# Side-chain replacements in a minibinder for a viral prolyl 4-hydroxylase domain protein

The site considered here is a largely helical surface where methionine, leucine and isoleucine lie among lysines and an aspartate. A binder must cover the nonpolar groups without stranding the charged ones away from water. The target is a prolyl 4-hydroxylase alpha subunit Fe(2+) 2OG dioxygenase domain-containing protein from a viral metagenome. All structures and binding outcomes below are computed predictions, not assay results.

Target sequence: MTTIKEYPNILPNILCHDIIKYFNHENVNTFLIPKNNSKWNKTEIMLYKMLLTHINNFKKELLQELNNSEVCDIFSALNTKIFLDNFKMIKLSAMDTETFLNNYEKTNNRYNLLTFIFYLNDVSNGGEIIYKNDTIIKPEKGKLVIFADNLPNMYKCKLPLSDSQYIITGQITEVIS

Starting binder, 69 residues: SIGYEPDMTDEEVERHREELKEALERLERRLEELEDDEDSDEEEIEFQRDIVEFMRERLEDFEEGVRRR

In silico complex, binder last:
């Protein structure tokens, strides 16, 4: 059993293309999708619905393996009060020196629970995630990946070598009361 | 309008319209398949309906942008 799940073909190809096009107009490598913005509002709402649907699927899949203590801890945390960060759009290239998926320190009383990635394009060489030193996840246009990220160093990211890589990502955090 | 830009050529407009229509047709066919399959999960059907509606709205917004140029 793994604490990483892939959901292919979630985003239509034309939506991926239009998001990349719109992002490139911002002429930055990182862009935080604004809330209550007339350009982004409908797209953000749709991304949020897509994410919630698949978080529920992720929980259902964890339910099948509650005899594993790691799985049990994640499942229990997902049934508490959780928060979603704003969606962050990232463009990476082979010339970048830093990965976008660092181990973030929790601020205040929020702790990382899950990380999600929407892949907006194919990358034929590079751009993989190596999860728990054994599972390799390749970039794939339209795919959503959700994984537990509640401990340090759970994953490593390889730089994209054949193409720029475009993703939308964020973290789901729990509040410790 | 999403995907419409005032500086698009007529060829770019036609290509983009075609791409939106093809994407919508694929999504609508998938929805029909889910609705016809007795074993389909109702949550999956609702998800597919939401994305079909979203893409219909995007096509409508694009056509409105084209009409106003």
């Amino acid at each position: 059993m793994t604490t990483i799940k892939e959901y292919p073909n979630i985003l239509p190809n034309i939506l991926c293309h239009d998001i990349i096009k719109y992002f490139n107009h911002e002429n930055v490598n990182t862009f935080l999708i604004p809330k209550n913005n007339s350009k982004w509002n409908k797209t953000e709402i749709m991304l949020y619905k897509m994410l919630l649907t698949h978080i529920n699927n992720f929980k259902k899949e964890l339910l099948q393996e509650l005899n594993n203590s790691e799985v049990c801890d994640i499942f229990s945390a997902l049934n508490t009060k959780i928060f979603l960060d704003n969606f962050k759009m990232i463009k990476l290239s082979a010339m970048d020196t830093e990965t976008f998926l660092n181990n973030y320190e929790k601020t205040n009383n929020r702790y990382n629970l899950l990380t999600f990635i929407f892949y907006l394009n194919d990358v034929s060489n590079g751009g993989e995630i190596i999860y728990k030193n054994d599972t390799i996840i390749k970039p794939e246009k339209g795919k959503l990946v959700i994984f537990a990220d509640n401990l340090p160093n759970m994953y490593k990211c390889k730089l994209p070598l054949s193409d720029s890589q475009y993703i939308i990502t964020g973290q789901i955090t729990e509040v410790i009361s | 309008s999403i995907g419409y830009e005032p500086d698009m050529t007529d060829e770019e407009v036609e290509r983009h319209r075609e791409e939106l229509k093809e994407a919508l047709e694929r999504l609508e066919r998938r929805l029909e398949e889910l609705e016809d399959d007795e074993d389909s999960d109702e949550e999956e059907i609702e998800f597919q309906r939401d994305i079909v509606e979203f893409m219909r709205e995007r096509l409508e917004d694009f056509e409105e942008g084209v009409r106003r140029r």

Each variant carries one replacement in the binder and is compared with the baseline, the best design up to that point.

## The nonpolar face of helix 2

In p.Met55Ala, the binder loses a methionine that grazes target Pro12 and Ile14. The prediction is a large step backward. No reliable bound arrangement emerges. So light a contact hardly explains this, although the methionine may also support the binder's own fold.

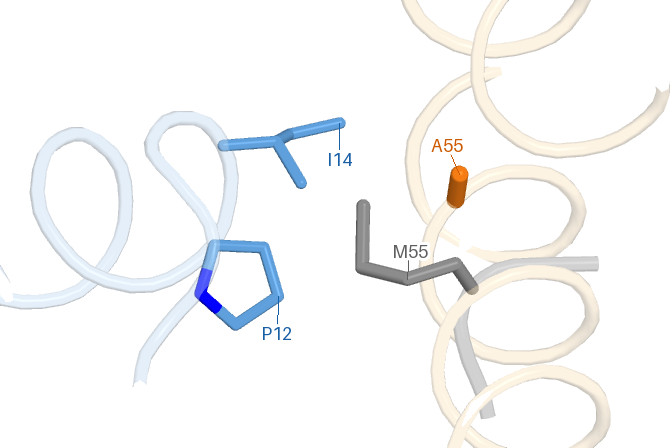
Binder p.Met55Ala near target Pro12 and Ile14, with the old side chain in gray, the new one in orange and target residues in blue. Here and below, any dashes link polar atoms that lie close in one sampled model; the text counts only contacts that most of the models share.

The p.Ile51Ala replacement shortens a side chain that rests against target Met50. This variant is predicted to bind far less strongly than the baseline. Its position on the target is uncertain, and alanine probably offers too little surface to cover the methionine.

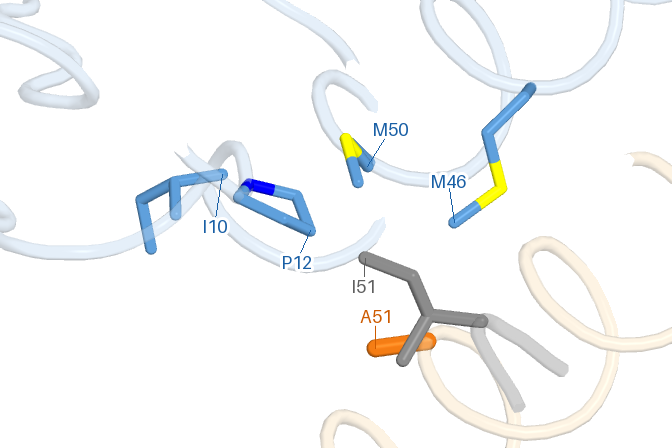
Binder p.Ile51Ala with target Ile10, Pro12, Met46 and Met50.

With p.Met55Phe, an aromatic ring replaces the methionine at the edge of target Pro12 and Ile14. The effect is a sharp fall in predicted affinity. Again the complex cannot be modelled reliably. Since both a smaller and a bulkier residue fare badly, the position may need methionine's length and flexibility.

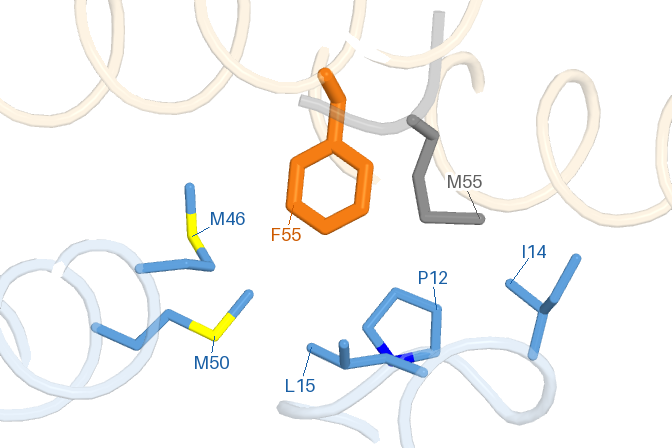
Binder p.Met55Phe with target Pro12, Ile14, Leu15, Met46 and Met50.

The p.Phe54Trp replacement enlarges a ring seated among target Leu15, Lys42, Thr43 and Met46. It yields a much looser binder in the prediction. No dependable placement is found, which suggests that the space suits a phenyl ring but not the wider indole.

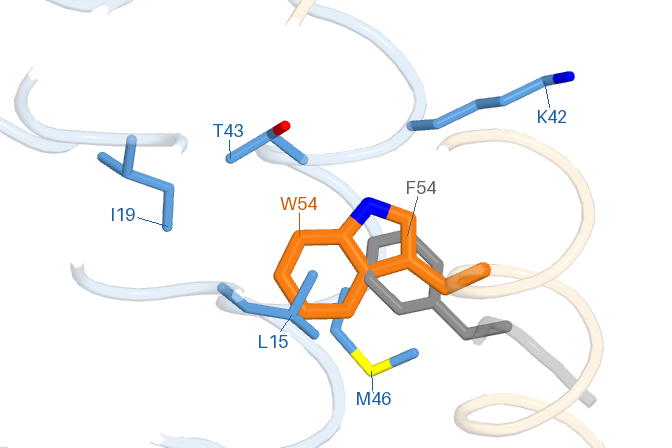
Binder p.Phe54Trp with target Leu15, Ile19, Lys42, Thr43 and Met46.

In p.Phe47Tyr, a hydroxyl is added to a ring lying against target Met50, Thr53 and His54. The modelled result looks like an improvement, and Tyr47 enters the baseline. The ring keeps the same neighbors. Elsewhere, binder Glu19 reaches target Ile14, binder Glu43 loses its salt bridge to target Lys60, and binder Arg58 no longer lies against target Asp18. A hydroxyl may suit this partly polar spot, but no new hydrogen bond accounts for the gain.

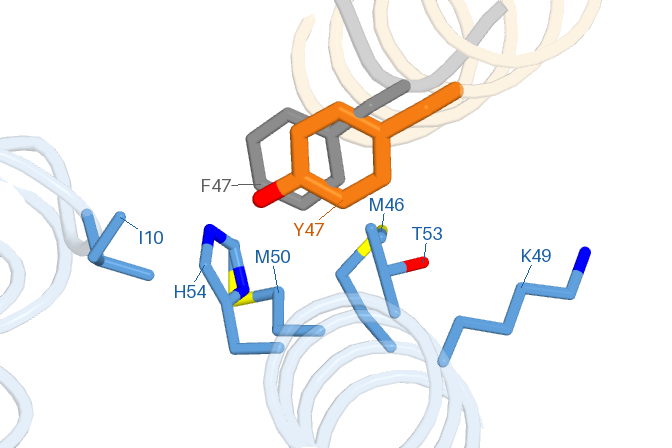
Binder p.Phe47Tyr with target Ile10, Met46, Lys49, Met50, Thr53 and His54.

## The amino-terminal loop

The p.Ile2Leu replacement moves the branch point of a side chain touching target Asp18, Tyr22 and Trp40. The variant is predicted to bind more strongly than the baseline, and Leu2 is carried forward. Leucine stays against Asp18 and Tyr22, leaves Trp40, and hydrogen-bonds to Tyr22 through its backbone. Salt bridges from binder Arg58 to target Asp18 and from binder Asp61 to target Lys42 disappear. Removing the branch next to the backbone may let the loop settle more easily.

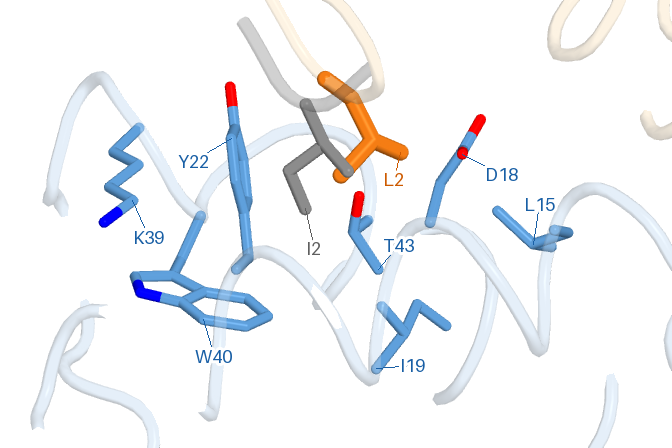
Binder p.Ile2Leu with target Leu15, Asp18, Ile19, Tyr22, Lys39, Trp40 and Thr43.

Next, p.Leu2Tyr puts a phenol in place of that leucine beside target Asp18 and Tyr22. Predicted affinity is essentially unchanged, so Leu2 stays. Tyrosine touches both residues, reaches target Leu15 and hydrogen-bonds to Asp18, but the backbone bond to Tyr22 is absent. These gains and losses may cancel.

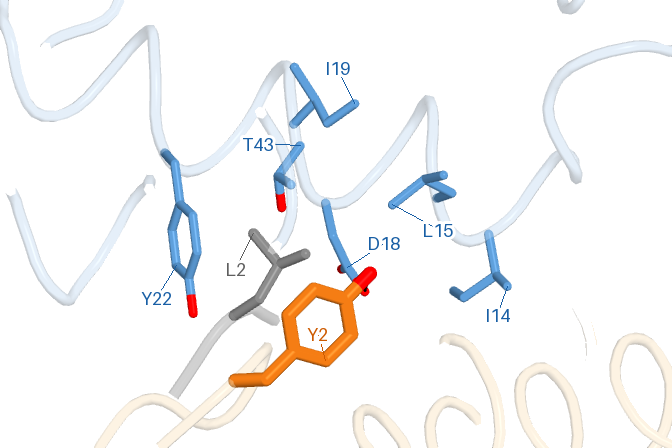
Binder p.Leu2Tyr with target Ile14, Leu15, Asp18, Ile19, Tyr22 and Thr43.

## The charged flanks of helix 2

The p.Arg58His replacement removes a positive charge that now sits near the like-charged target Lys42. It yields a binder predicted to be equivalent to the baseline and is not retained. Histidine lies against target Asp18 and hydrogen-bonds to it, while binder Asp61 regains its bridge to Lys42. Binder His16, however, ceases to rest on Asp18, so one contact may simply substitute for another.

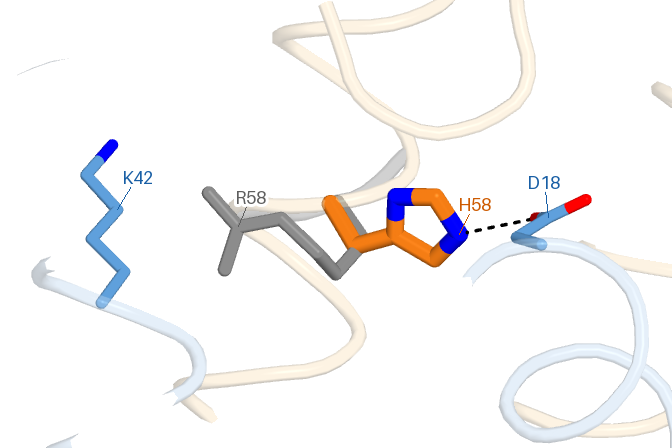
Binder p.Arg58His with target Asp18 and Lys42.

In p.Glu57Ser, the binder gives up a glutamate that forms a salt bridge with target Lys42. The prediction looks like a step backward. Serine hydrogen-bonds to the lysine and binder Asp61 pairs with it, while binder His16 slips from target Asp18. A short, neutral side chain appears to be a poor substitute for a carboxylate here.

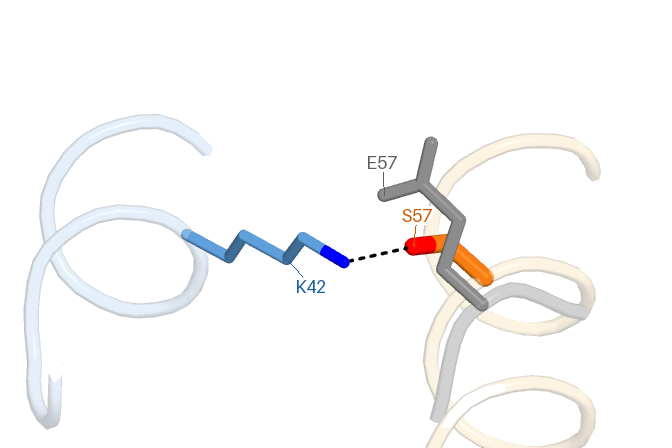
Binder p.Glu57Ser with target Lys42.

The p.Glu43Leu replacement makes a nonpolar residue of a glutamate with no persistent target contact in the baseline. Predicted binding is far weaker. Leucine only brushes target Thr53, Asn56, Asn57 and Lys60. Binder Tyr47 gains a hydrogen bond to the backbone of target Ile10, binder Asp61 displaces Glu57 as the partner of target Lys42, and binder His16 again leaves target Asp18. Leucine probably suits these polar neighbors poorly, and the distant changes suggest a shift across the interface.

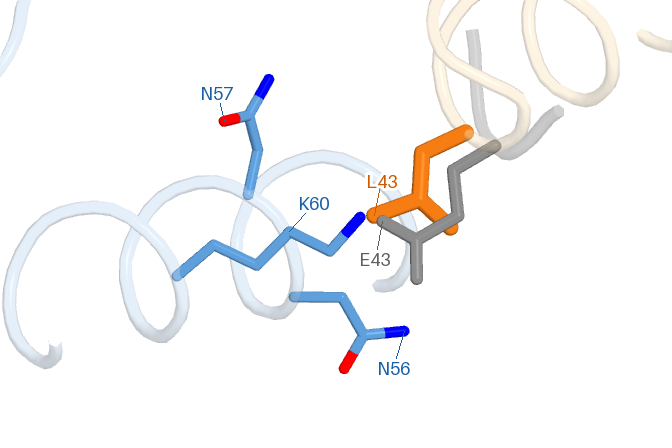
Binder p.Glu43Leu with target Asn56, Asn57 and Lys60, the old binder laid onto the new pose.

## Helix 2 opposite the target methionines

With p.Ile51Phe, a ring replaces the isoleucine that now contacts both target Met46 and Met50. The replacement raises predicted affinity, and Phe51 joins the baseline. The ring keeps both methionines and extends to target Pro12. Binder Tyr47 also gains contact with target Met46 and Lys49, and binder Asp41 forms a salt bridge with target Lys60. Taken with the alanine variant, this suggests that position 51 benefits from more nonpolar surface, which flexible methionines can mold around.

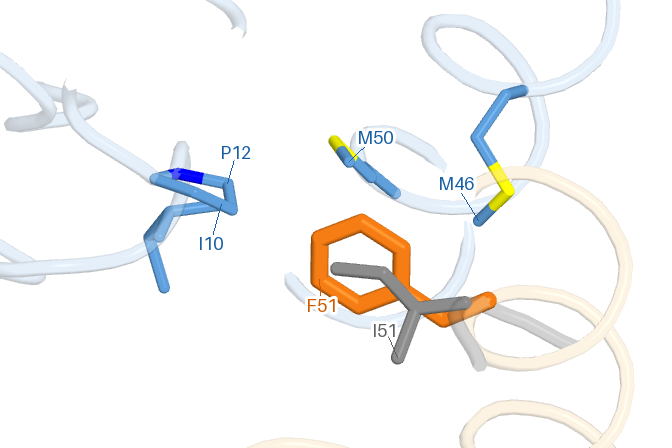
Binder p.Ile51Phe with target Ile10, Pro12, Met46 and Met50.

## The periphery, helix 1 and the amino terminus

The p.Glu5Asp replacement shortens an acidic loop residue lying against target Lys21. The predicted binding is equivalent to that of the baseline, which keeps Glu5. Aspartate makes the same contact, so the extra methylene seems dispensable.

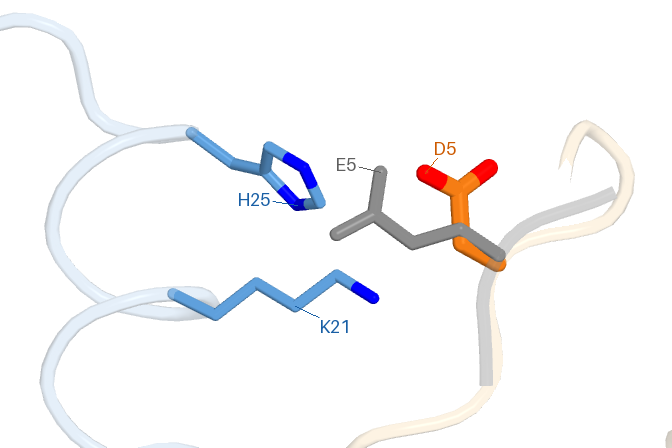
Binder p.Glu5Asp with target Lys21 and His25.

In p.Glu53Lys, the charge is reversed at a helix 2 position with no lasting target contact. The prediction shows no clear gain or loss, and the baseline stands. Lysine also finds no partner, presumably remaining in solvent.

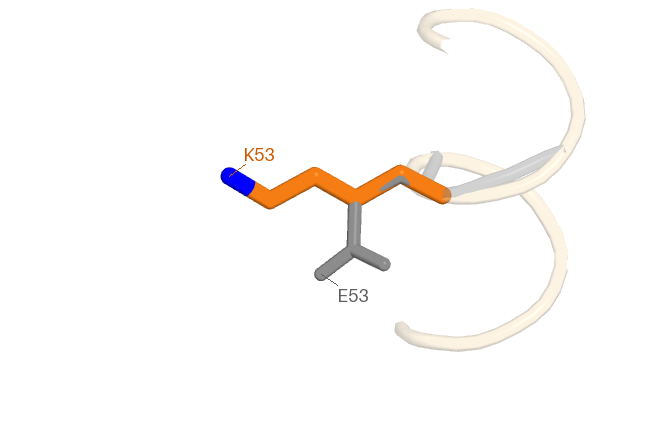
Binder p.Glu53Lys, with no target residue close enough to be drawn.

The p.Asp7Gly replacement removes a loop side chain that does not engage the target. The variant is expected to bind about as strongly as the baseline and is set aside. Glycine makes no contact either. Binder His16 no longer rests on target Asp18, apparently at little cost.

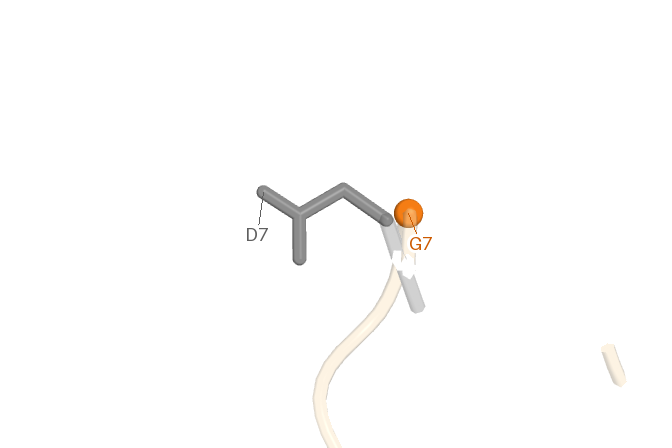
Binder p.Asp7Gly, with no target residue near enough to show.

With p.His16Lys, helix 1 loses a histidine that touches target Ile14 and Asp18 and hydrogen-bonds to the latter. The replacement lowers predicted affinity. Lysine keeps the Ile14 contact and forms a salt bridge with Asp18, as does binder Arg58, which also reaches target Leu15. Meanwhile, binder Leu2 leaves Asp18, and binder Gly3 loses its backbone hydrogen bond to target Lys21. The added charge pairs may come at the expense of the loop's hold on the target.

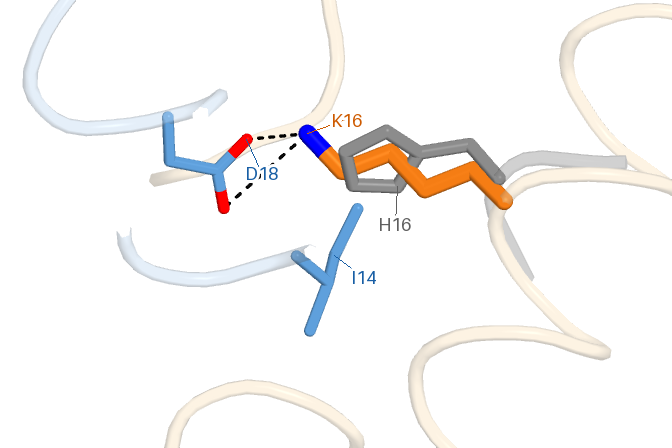
Binder p.His16Lys with target Ile14 and Asp18.

The p.Glu18Arg replacement reverses a helix 1 charge that has no stable partner on the target. It yields a binder predicted to match the baseline, so Glu18 remains. Arginine likewise stays clear of the target, which probably explains the indifference.

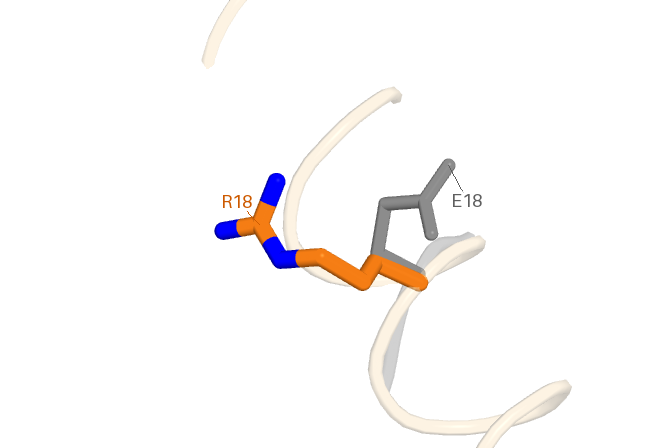
Binder p.Glu18Arg, with no target residue within drawing range.

In p.Leu2Gln, an amide replaces the leucine that contacts target Asp18 and Tyr22 and bonds to Tyr22 through its backbone. The predicted outcome looks neutral, and Leu2 is kept. Glutamine retains the side-chain contact with Tyr22 and hydrogen-bonds instead to the backbone of target Lys39. Binder Arg58 engages target Leu15, Asp18 and Thr43, while binder His16 comes away from Asp18. Leucine, tyrosine and glutamine all touch Tyr22 and lack isoleucine's branch next to the backbone, which may matter more than polarity.

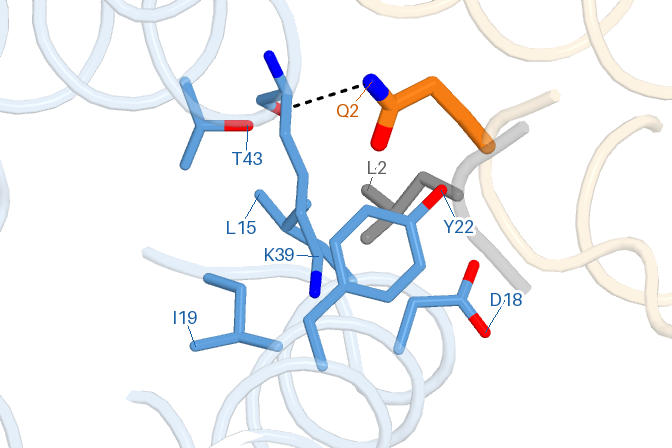
Binder p.Leu2Gln with target Leu15, Asp18, Ile19, Tyr22, Lys39 and Thr43.

## The resulting interface

The best design combines p.Ile2Leu, p.Phe47Tyr and p.Ile51Phe. It is predicted to bind far better than the starting design, and its interface is modelled with confidence.

Final binder: SLGYEPDMTDEEVERHREELKEALERLERRLEELEDDEDSDEEEIEYQRDFVEFMRERLEDFEEGVRRR

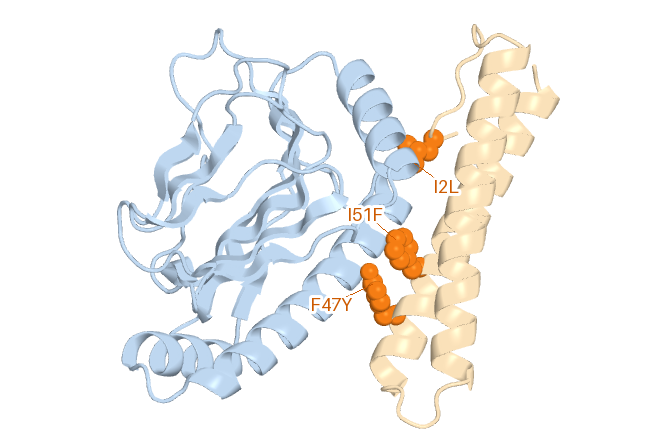
The whole final complex, with the target in pale blue, the binder in pale orange and side chains that differ from the start as orange spheres.

The predictions favor a closely fitted, mostly aromatic face on binder helix 2. Tyr47 covers target Met46, Lys49, Met50 and Thr53, Phe51 spans target Pro12 and both methionines, and Phe54 sits among target Leu15, Lys42, Thr43 and Met46. Beside them, Met55 meets target Pro12. Size preferences are specific to each position: a ring is favored at 51, whereas alanine at 51 or 55, phenylalanine at 55 and tryptophan at 54 are best avoided.

Around this core, the predictions favor acidic residues near the target's lysines. Binder Glu57 pairs with Lys42, while Asp50 and Asp41, neither of them varied, pair with Lys49 and Lys60. Serine at 57 and leucine at 43 are disfavored. Opposite target Ile14 and Asp18, histidine is preferred to lysine at binder position 16, despite lysine's salt bridge. Position 2 favors a side chain that reaches target Tyr22 without branching next to the backbone, and the replacements tried at binder positions 5, 7, 18, 53 and 58 make little predicted difference.